# Shaping a minibinder against a rhodanese-like protein

The starting design is an 87-residue helical minibinder that rests mainly through its third and fifth helices on a rhodanese-like domain-containing protein from Bacteroidota.

Target: MYWNLNKLVYLLFLSLAPITLGAQKSINKALERYNRNSAPYISTAQASTQTQALYLDARELEEYKVSHLANAEYIGYKNFNLDAFKQKYSNKTTPIIVYCSIGVRSENIATKLLKAGYTDVQNLYGGIFKWLNEDRPIYDQHGNLTEKIHPYSKHWGKLLTNGTKVYH

Starting design: MSESDILYLQLEKALEEGGENLLEKYEEFAEKAKKTKDERMQDDVHDGFMDKLIDNEKYEEALEVAKENKDSYDFPMYLGYIYKKLN

Modelled complex:
Amino acid sequence: MYWNLNKLVYLLFLSLAPITLGAQKSINKALERYNRNSAPYISTAQASTQTQALYLDARELEEYKVSHLANAEYIGYKNFNLDAFKQKYSNKTTPIIVYCSIGVRSENIATKLLKAGYTDVQNLYGGIFKWLNEDRPIYDQHGNLTEKIHPYSKHWGKLLTNGTKVYH
Amino acid sequence: MSESDILYLQLEKALEEGGENLLEKYEEFAEKAKKTKDERMQDDVHDGFMDKLIDNEKYEEALEVAKENKDSYDFPMYLGYIYKKLN
């Protein structure tokens, strides 16, 4: 029994590794293909230690309501209001981390902030998908830990290896 | 199992098989997806075939699919990449 439990844990680890690697390669490919590198990246590992950064969620509201990074502020993508943001955050040196599902939408938002004079703006590489795939915590609209994640679509949702995919 | 669920399984099989005439396969699935009234299905057909066409460097065909989906969030993303490759 003791020996069999160790073998089972080892086999489960081996069976999960190829799925996680494939999803990460697909996220990397999408970012390389579609991003213009107009904003600098920050890794999920580095971001997880940046407790004082202003986290900005550049998804749609229904995606944010399902779950988001700890204390992230919803700013939207379609409805992002740069003027309102500038009025609320007049300190242009505040460390800012912008994220979306994988990092494509948030590059556009981060670029707008950089052009507006914000000097410390980074795009979360792999977004909330990579964050969750690495078993990092996400929170619902009540501040509780959750495993629920909005996948954007079935196609893009294939990039998720963790969580429970919901649309509301 | 819903009609959309069956069509999703057929879509995944078609994308895995790949092969010739990807644009013709796209047209078939796009027409079927319109009949389902499932907007997510329509988006998934668009994005799935776009990925496959781009992976196979079929940029002229990818441009045709992108132009059929101008209302998609992903339209500017796809268009920008396709024109970069065609240029």

On binder helix 3, Asp44, Asp47 and Asp51 follow the target's Ser153 to Trp156 stretch, while binder Asp55 forms salt bridges with target Lys29 and Arg33. On helix 5, Met77, Tyr78 and Tyr81 gather around target Tyr34.

Every structure here is a computer model, and every effect on binding is predicted from those models rather than measured. Each variant modifies the working design, the best so far, and its swaps are kept only if it comes out ahead.

## Helix 3 and the approach to helix 5

What do D44E, D51E and Y78S do together?

Result: Predicted affinity is much lower. Binder Asp44 had hydrogen-bonded to target Ser153 and the neighboring backbone, while binder Asp51 and Tyr78 lay against target His155 and Tyr34. The variant cannot be placed reliably on the target, so its contacts offer no explanation.

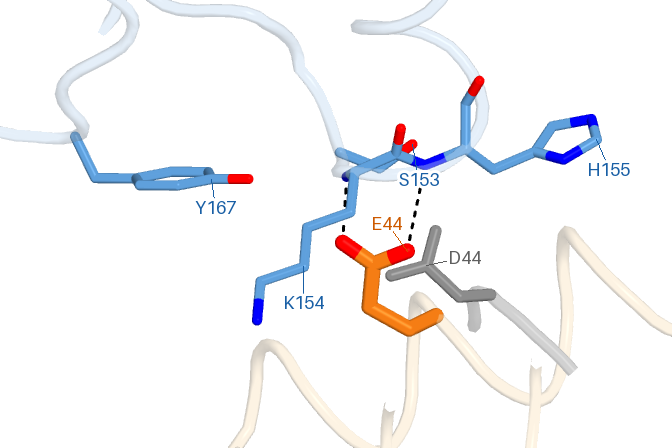
D44E beside target Ser153, Lys154, His155 and Tyr167, with the old side chain gray, the new one orange and target residues blue. Each close-up shows one of several predicted models, with close polar atoms joined by dashes; the text goes by what most predictions agree on, which may be fewer bonds.

How does D51E fare with Y73D and D74Y?

Result: Predicted affinity is much higher, and this becomes the working design. In the binder's loop, Asp73 forms salt bridges with target Lys78 and Arg105, despite lying near the target's acidic Glu60 and Glu63. Binder Tyr74 trades aspartate's hydrogen bond to target Trp156 for packing against target Val104, Tyr152 and Trp156. Binder Glu51 still touches target His155. Charge pairing and an aromatic ring on a nonpolar patch plausibly both help.

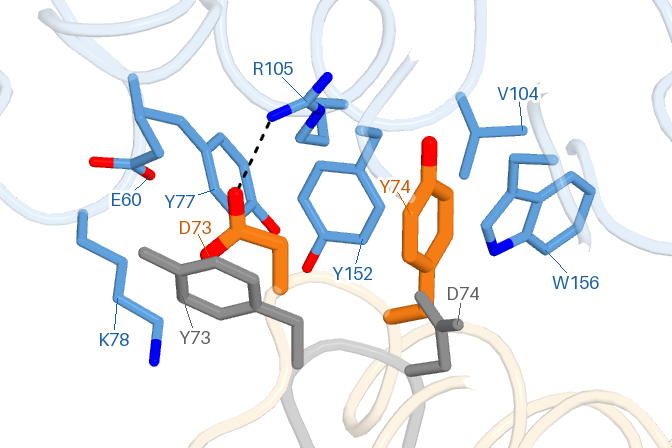
Y73D and D74Y among target Glu60, Lys78, Val104, Arg105, Tyr152 and Trp156.

What follows from D44E, I54V and Y78R?

Result: The set is predicted to be neutral and is not kept. Binder Glu44 loses hydrogen bonds to target Ser153 and His155 but gains one to target Tyr167. The smaller Val54 loses touch with target Tyr34, which binder Arg78 still contacts. Gains and losses may cancel.

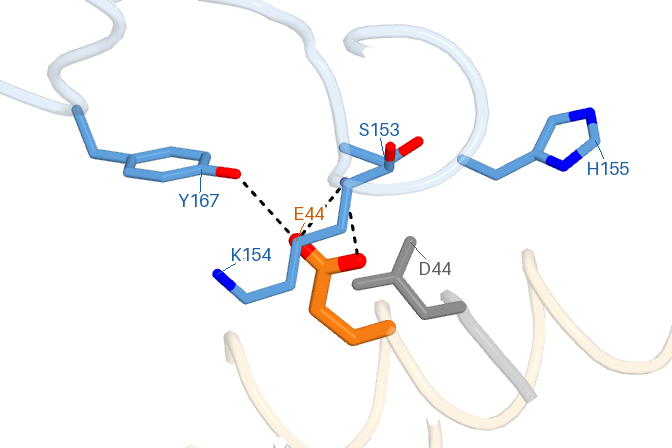
D44E with target Ser153, Lys154, His155 and Tyr167.

What about R40I, D43R and Y78F?

Result: The variant comes out ahead in the prediction, and all three swaps carry forward. Binder Asp43 had no stable partner, but the longer, positive Arg43 pairs with target Glu60 and hydrogen-bonds to the backbone of target Tyr152. Binder Ile40 stays against target Tyr167, and binder Phe78 reaches target Trp156 as well as Tyr34. Binder Glu51 also gains a salt bridge to target Arg33 and a hydrogen bond to target Tyr34. Any of these could contribute.

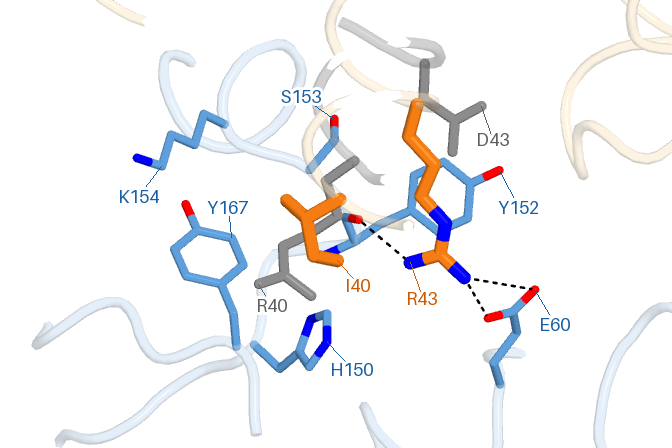
R40I and D43R near target Glu60, Tyr152 and Tyr167.

## Around the target's Tyr34 and Trp156

How do I54E, M77V and Y81D change things?

Result: They are predicted to be deleterious. Binder Glu54 bonds to target Arg33 and Tyr34, but binder Glu51 loses those same partners. Val77 and Asp81 on the binder still touch target Tyr34, though their shorter side chains probably cover it less well.

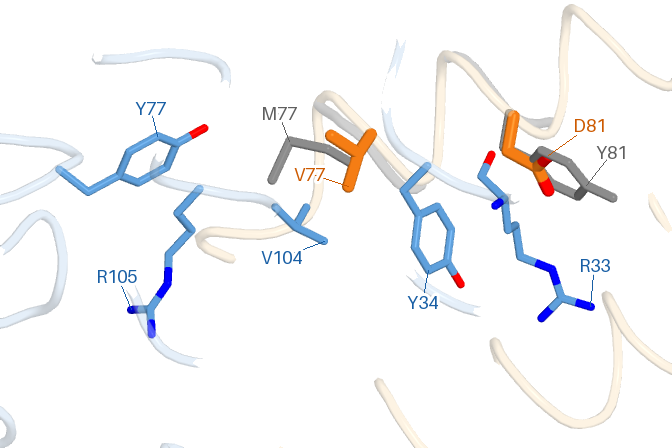
M77V and Y81D near target Arg33, Tyr34, Val104 and Arg105.

Where do E12D, G48N and F78L lead?

Result: Predicted affinity is lower. Binder Leu78 keeps target Tyr34 but no longer reaches target Trp156, and binder Asp12 loses a glancing contact with target Lys158. A new hydrogen bond from binder Asn48 to target His155 apparently does not compensate.

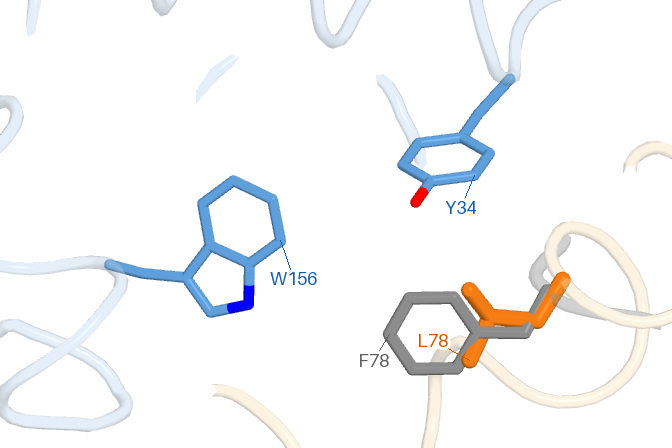
F78L beside target Tyr34 and Trp156.

What happens with K34L, I40T, E51D and Y74D?

Result: This variant falls far behind in the prediction. The binder's shorter Asp51 loses target Arg33 and Tyr34, while its Asp74 exchanges broad aromatic packing for a hydrogen bond to target Trp156. These reversions are the likely causes, since binder Thr40 still meets target Tyr167 and binder Leu34 has no lasting target contact.

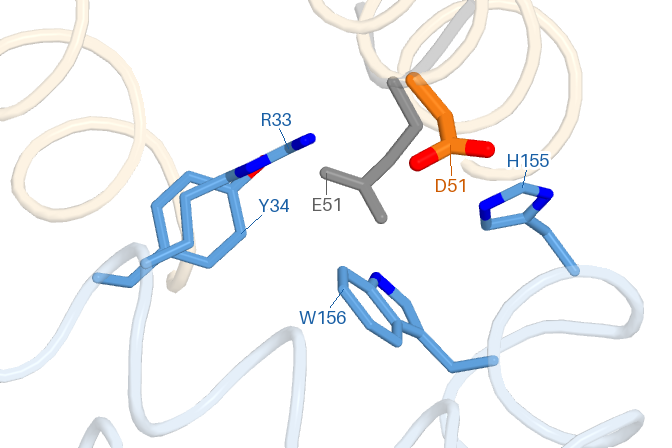
E51D with target Arg33, Tyr34, His155 and Trp156.

And Y8E, E12V, E51L and F78Y?

Result: Together they are predicted to be deleterious. Binder Leu51 cannot make glutamate's polar bonds to target Arg33 and Tyr34, and binder Tyr78 only grazes target Trp156. Binder Asp44 also loses part of its hydrogen bonding. Helix 1 changes less: Glu8 still meets target Lys154, and binder Val12 gives up only a faint contact.

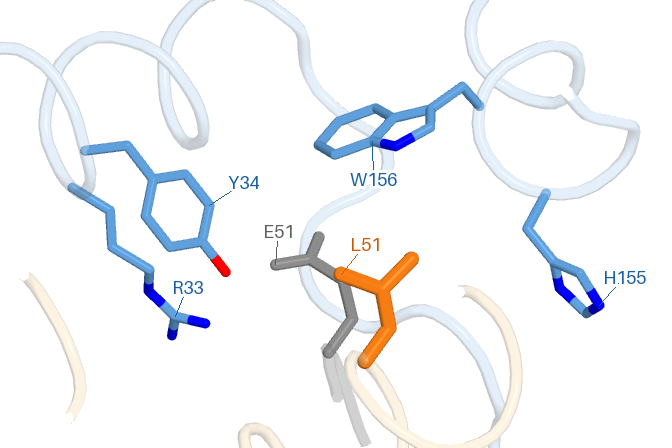
E51L with target Arg33, Tyr34, His155 and Trp156.

## The rim and the loop

What is the effect of S2T, E12L, H46F and E61D?

Result: Predicted affinity is higher, and all four swaps join the working design. Binder Leu12 merely brushes target Lys158, as glutamate did, and the other three positions have no consistent target contact before or after. Binder Asp47 takes over from Asp44 in bonding to target Ser153, and binder Arg43 loses its salt bridge. The contacts do not explain the gain.

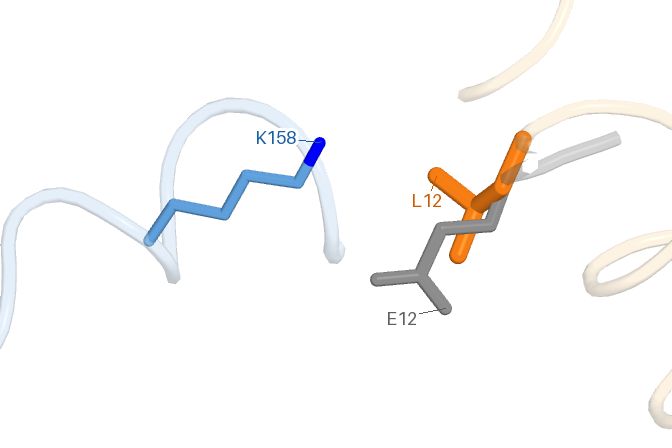
E12L beside target Lys158.

How do D55G, D73S and F78A fare?

Result: Predicted affinity is much lower. Binder Gly55 loses the salt bridge to target Arg33. Binder Ser73 hydrogen-bonds to target Glu60 but gives up the bridge to target Arg105. Binder Ala78 leaves target Trp156 and hardly reaches target Tyr34. Lost charge pairing and lost packing probably share the blame.

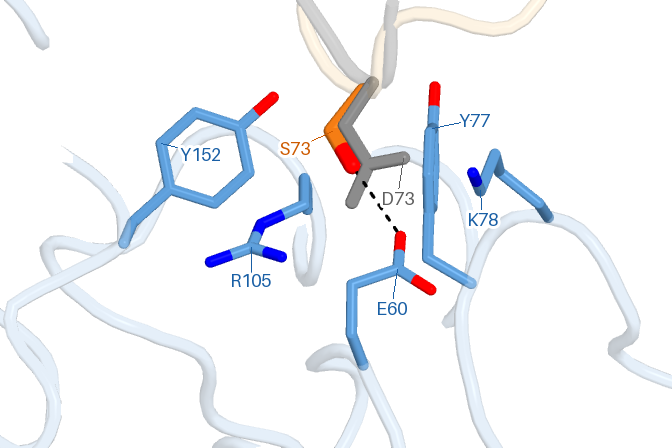
D73S among target Glu60, Tyr77, Lys78, Arg105 and Tyr152.

What do A14T, K37G and P76D bring?

Result: Predicted affinity is about unchanged, so the working design stands. Binder Asp76 hydrogen-bonds to target Tyr77, which proline only skimmed, and the binder loop rearranges its contacts with target Lys78. The other two swaps lie off the interface. An added hydrogen bond need not bring a net gain.

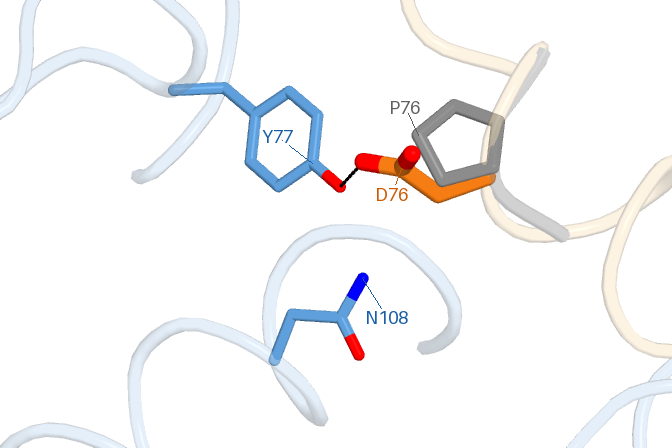
P76D near target Tyr77 and Asn108.

## Along the target's Tyr152 to Trp156 stretch

What comes of Y8M, G48N and F78R?

Result: The set is predicted to be strongly deleterious. Binder Met8 keeps the contact with target Lys154, but binder Arg78 loses target Trp156. Binder Asn48 gains a hydrogen bond to target His155 as binder Glu51 loses its own. Arginine appeared in a neutral variant earlier, but there it replaced a tyrosine that was not packed against target Trp156, so there may have been less to lose.

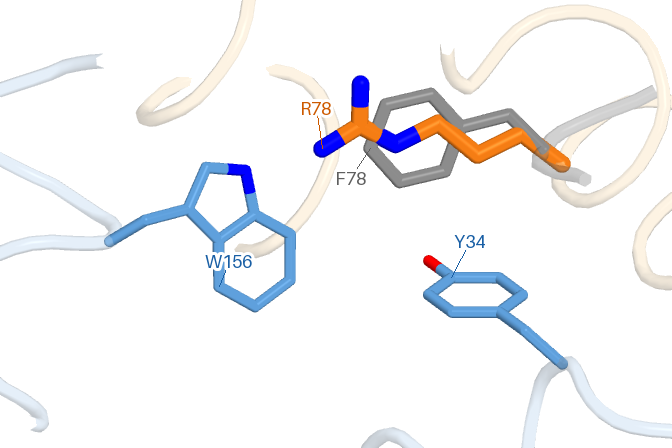
F78R beside target Tyr34 and Trp156.

How about R43M, D44E, Y74M and F78Y?

Result: The variant comes out behind in the prediction. Binder Met43 cannot make arginine's hydrogen bond to target Tyr152, binder Met74 shifts from target Val104 to Arg105, and binder Tyr78 loses target Trp156. Binder Glu44 preserves aspartate's contacts, making it a less obvious cause.

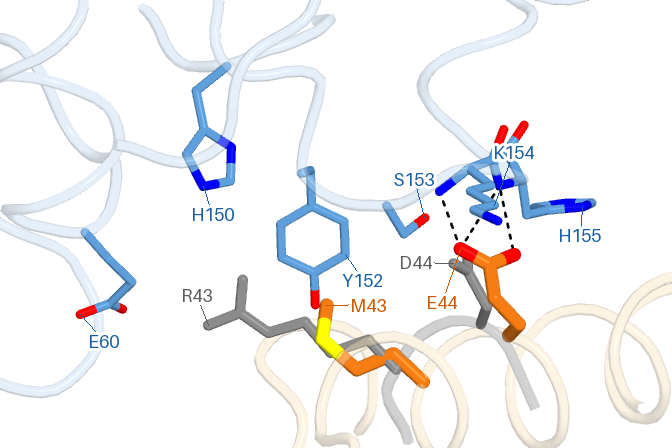
D44E and R43M near target Glu60, Tyr152, Ser153, Lys154 and His155.

What do I40D, R43Y, D73K and Y74N do?

Result: Predicted affinity is lower. Binder Asp40 and Tyr43 let go of target Tyr167 and Tyr152, respectively. Binder Lys73 loses the salt bridge to target Arg105, as expected of a reversed charge. Binder Asn74 hydrogen-bonds to target Tyr152 but lacks the ring's contacts with target Val104 and Trp156.

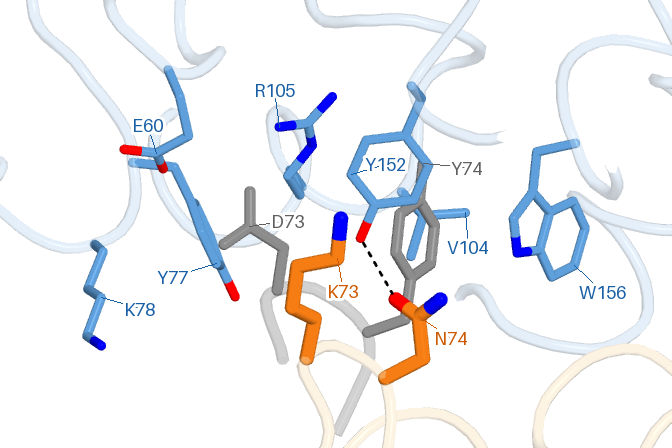
D73K and Y74N among target Glu60, Val104, Arg105, Tyr152 and Trp156.

Where do D5Q, S72W and P76L leave the design?

Result: It lands far behind in the prediction. The original residues lightly touched target Lys154, Tyr152 and Tyr77, respectively, and their replacements hold no regular contact. Binder Glu51 also loses target Arg33 and Tyr34. Added bulk around the loop may shift how the binder sits, though the contacts cannot establish this.

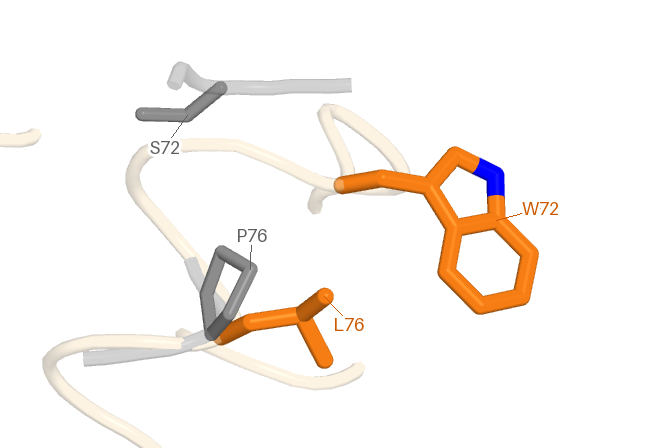
S72W and P76L, with the old binder laid onto the new pose.

## What this target wants

The best design overall carries S2T, E12L, R40I, D43R, H46F, D51E, E61D, Y73D, D74Y and Y78F. Its interface is confidently modelled, and its predicted affinity is much higher than the starting design's.

Final design: MTESDILYLQLLKALEEGGENLLEKYEEFAEKAKKTKDEIMQRDVFDGFMEKLIDNEKYEDALEVAKENKDSDYFPMFLGYIYKKLN

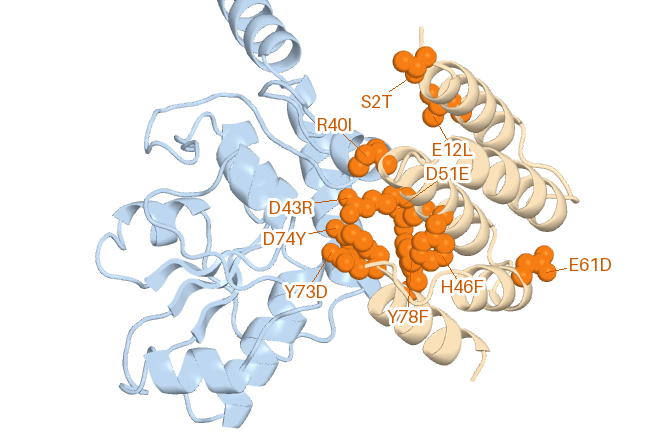
The final complex, with the target pale blue, the binder pale orange and side chains that differ from the start as orange spheres.

Because swaps always came in groups, preferences at single positions are inferences. The predictions favor acidic binder residues facing the target's arginines: Glu51 and Asp55 for target Arg33, and binder Asp73 for target Arg105. They also favor the binder's aromatic Tyr74 and Phe78 against target Trp156 and its neighbors, with binder Met77 and Tyr81 covering target Tyr34. Along helix 3, Arg43, Asp44 and Asp47 supply hydrogen bonds to the target's Tyr152 to Trp156 stretch, while the binder's nonpolar Ile40 meets target Tyr167.

On the binder, the predictions argue against shortening or neutralizing Glu51, removing the negative charge at 73, giving up the rings at 74 and 78, and adding bulk at 72 and 76 together.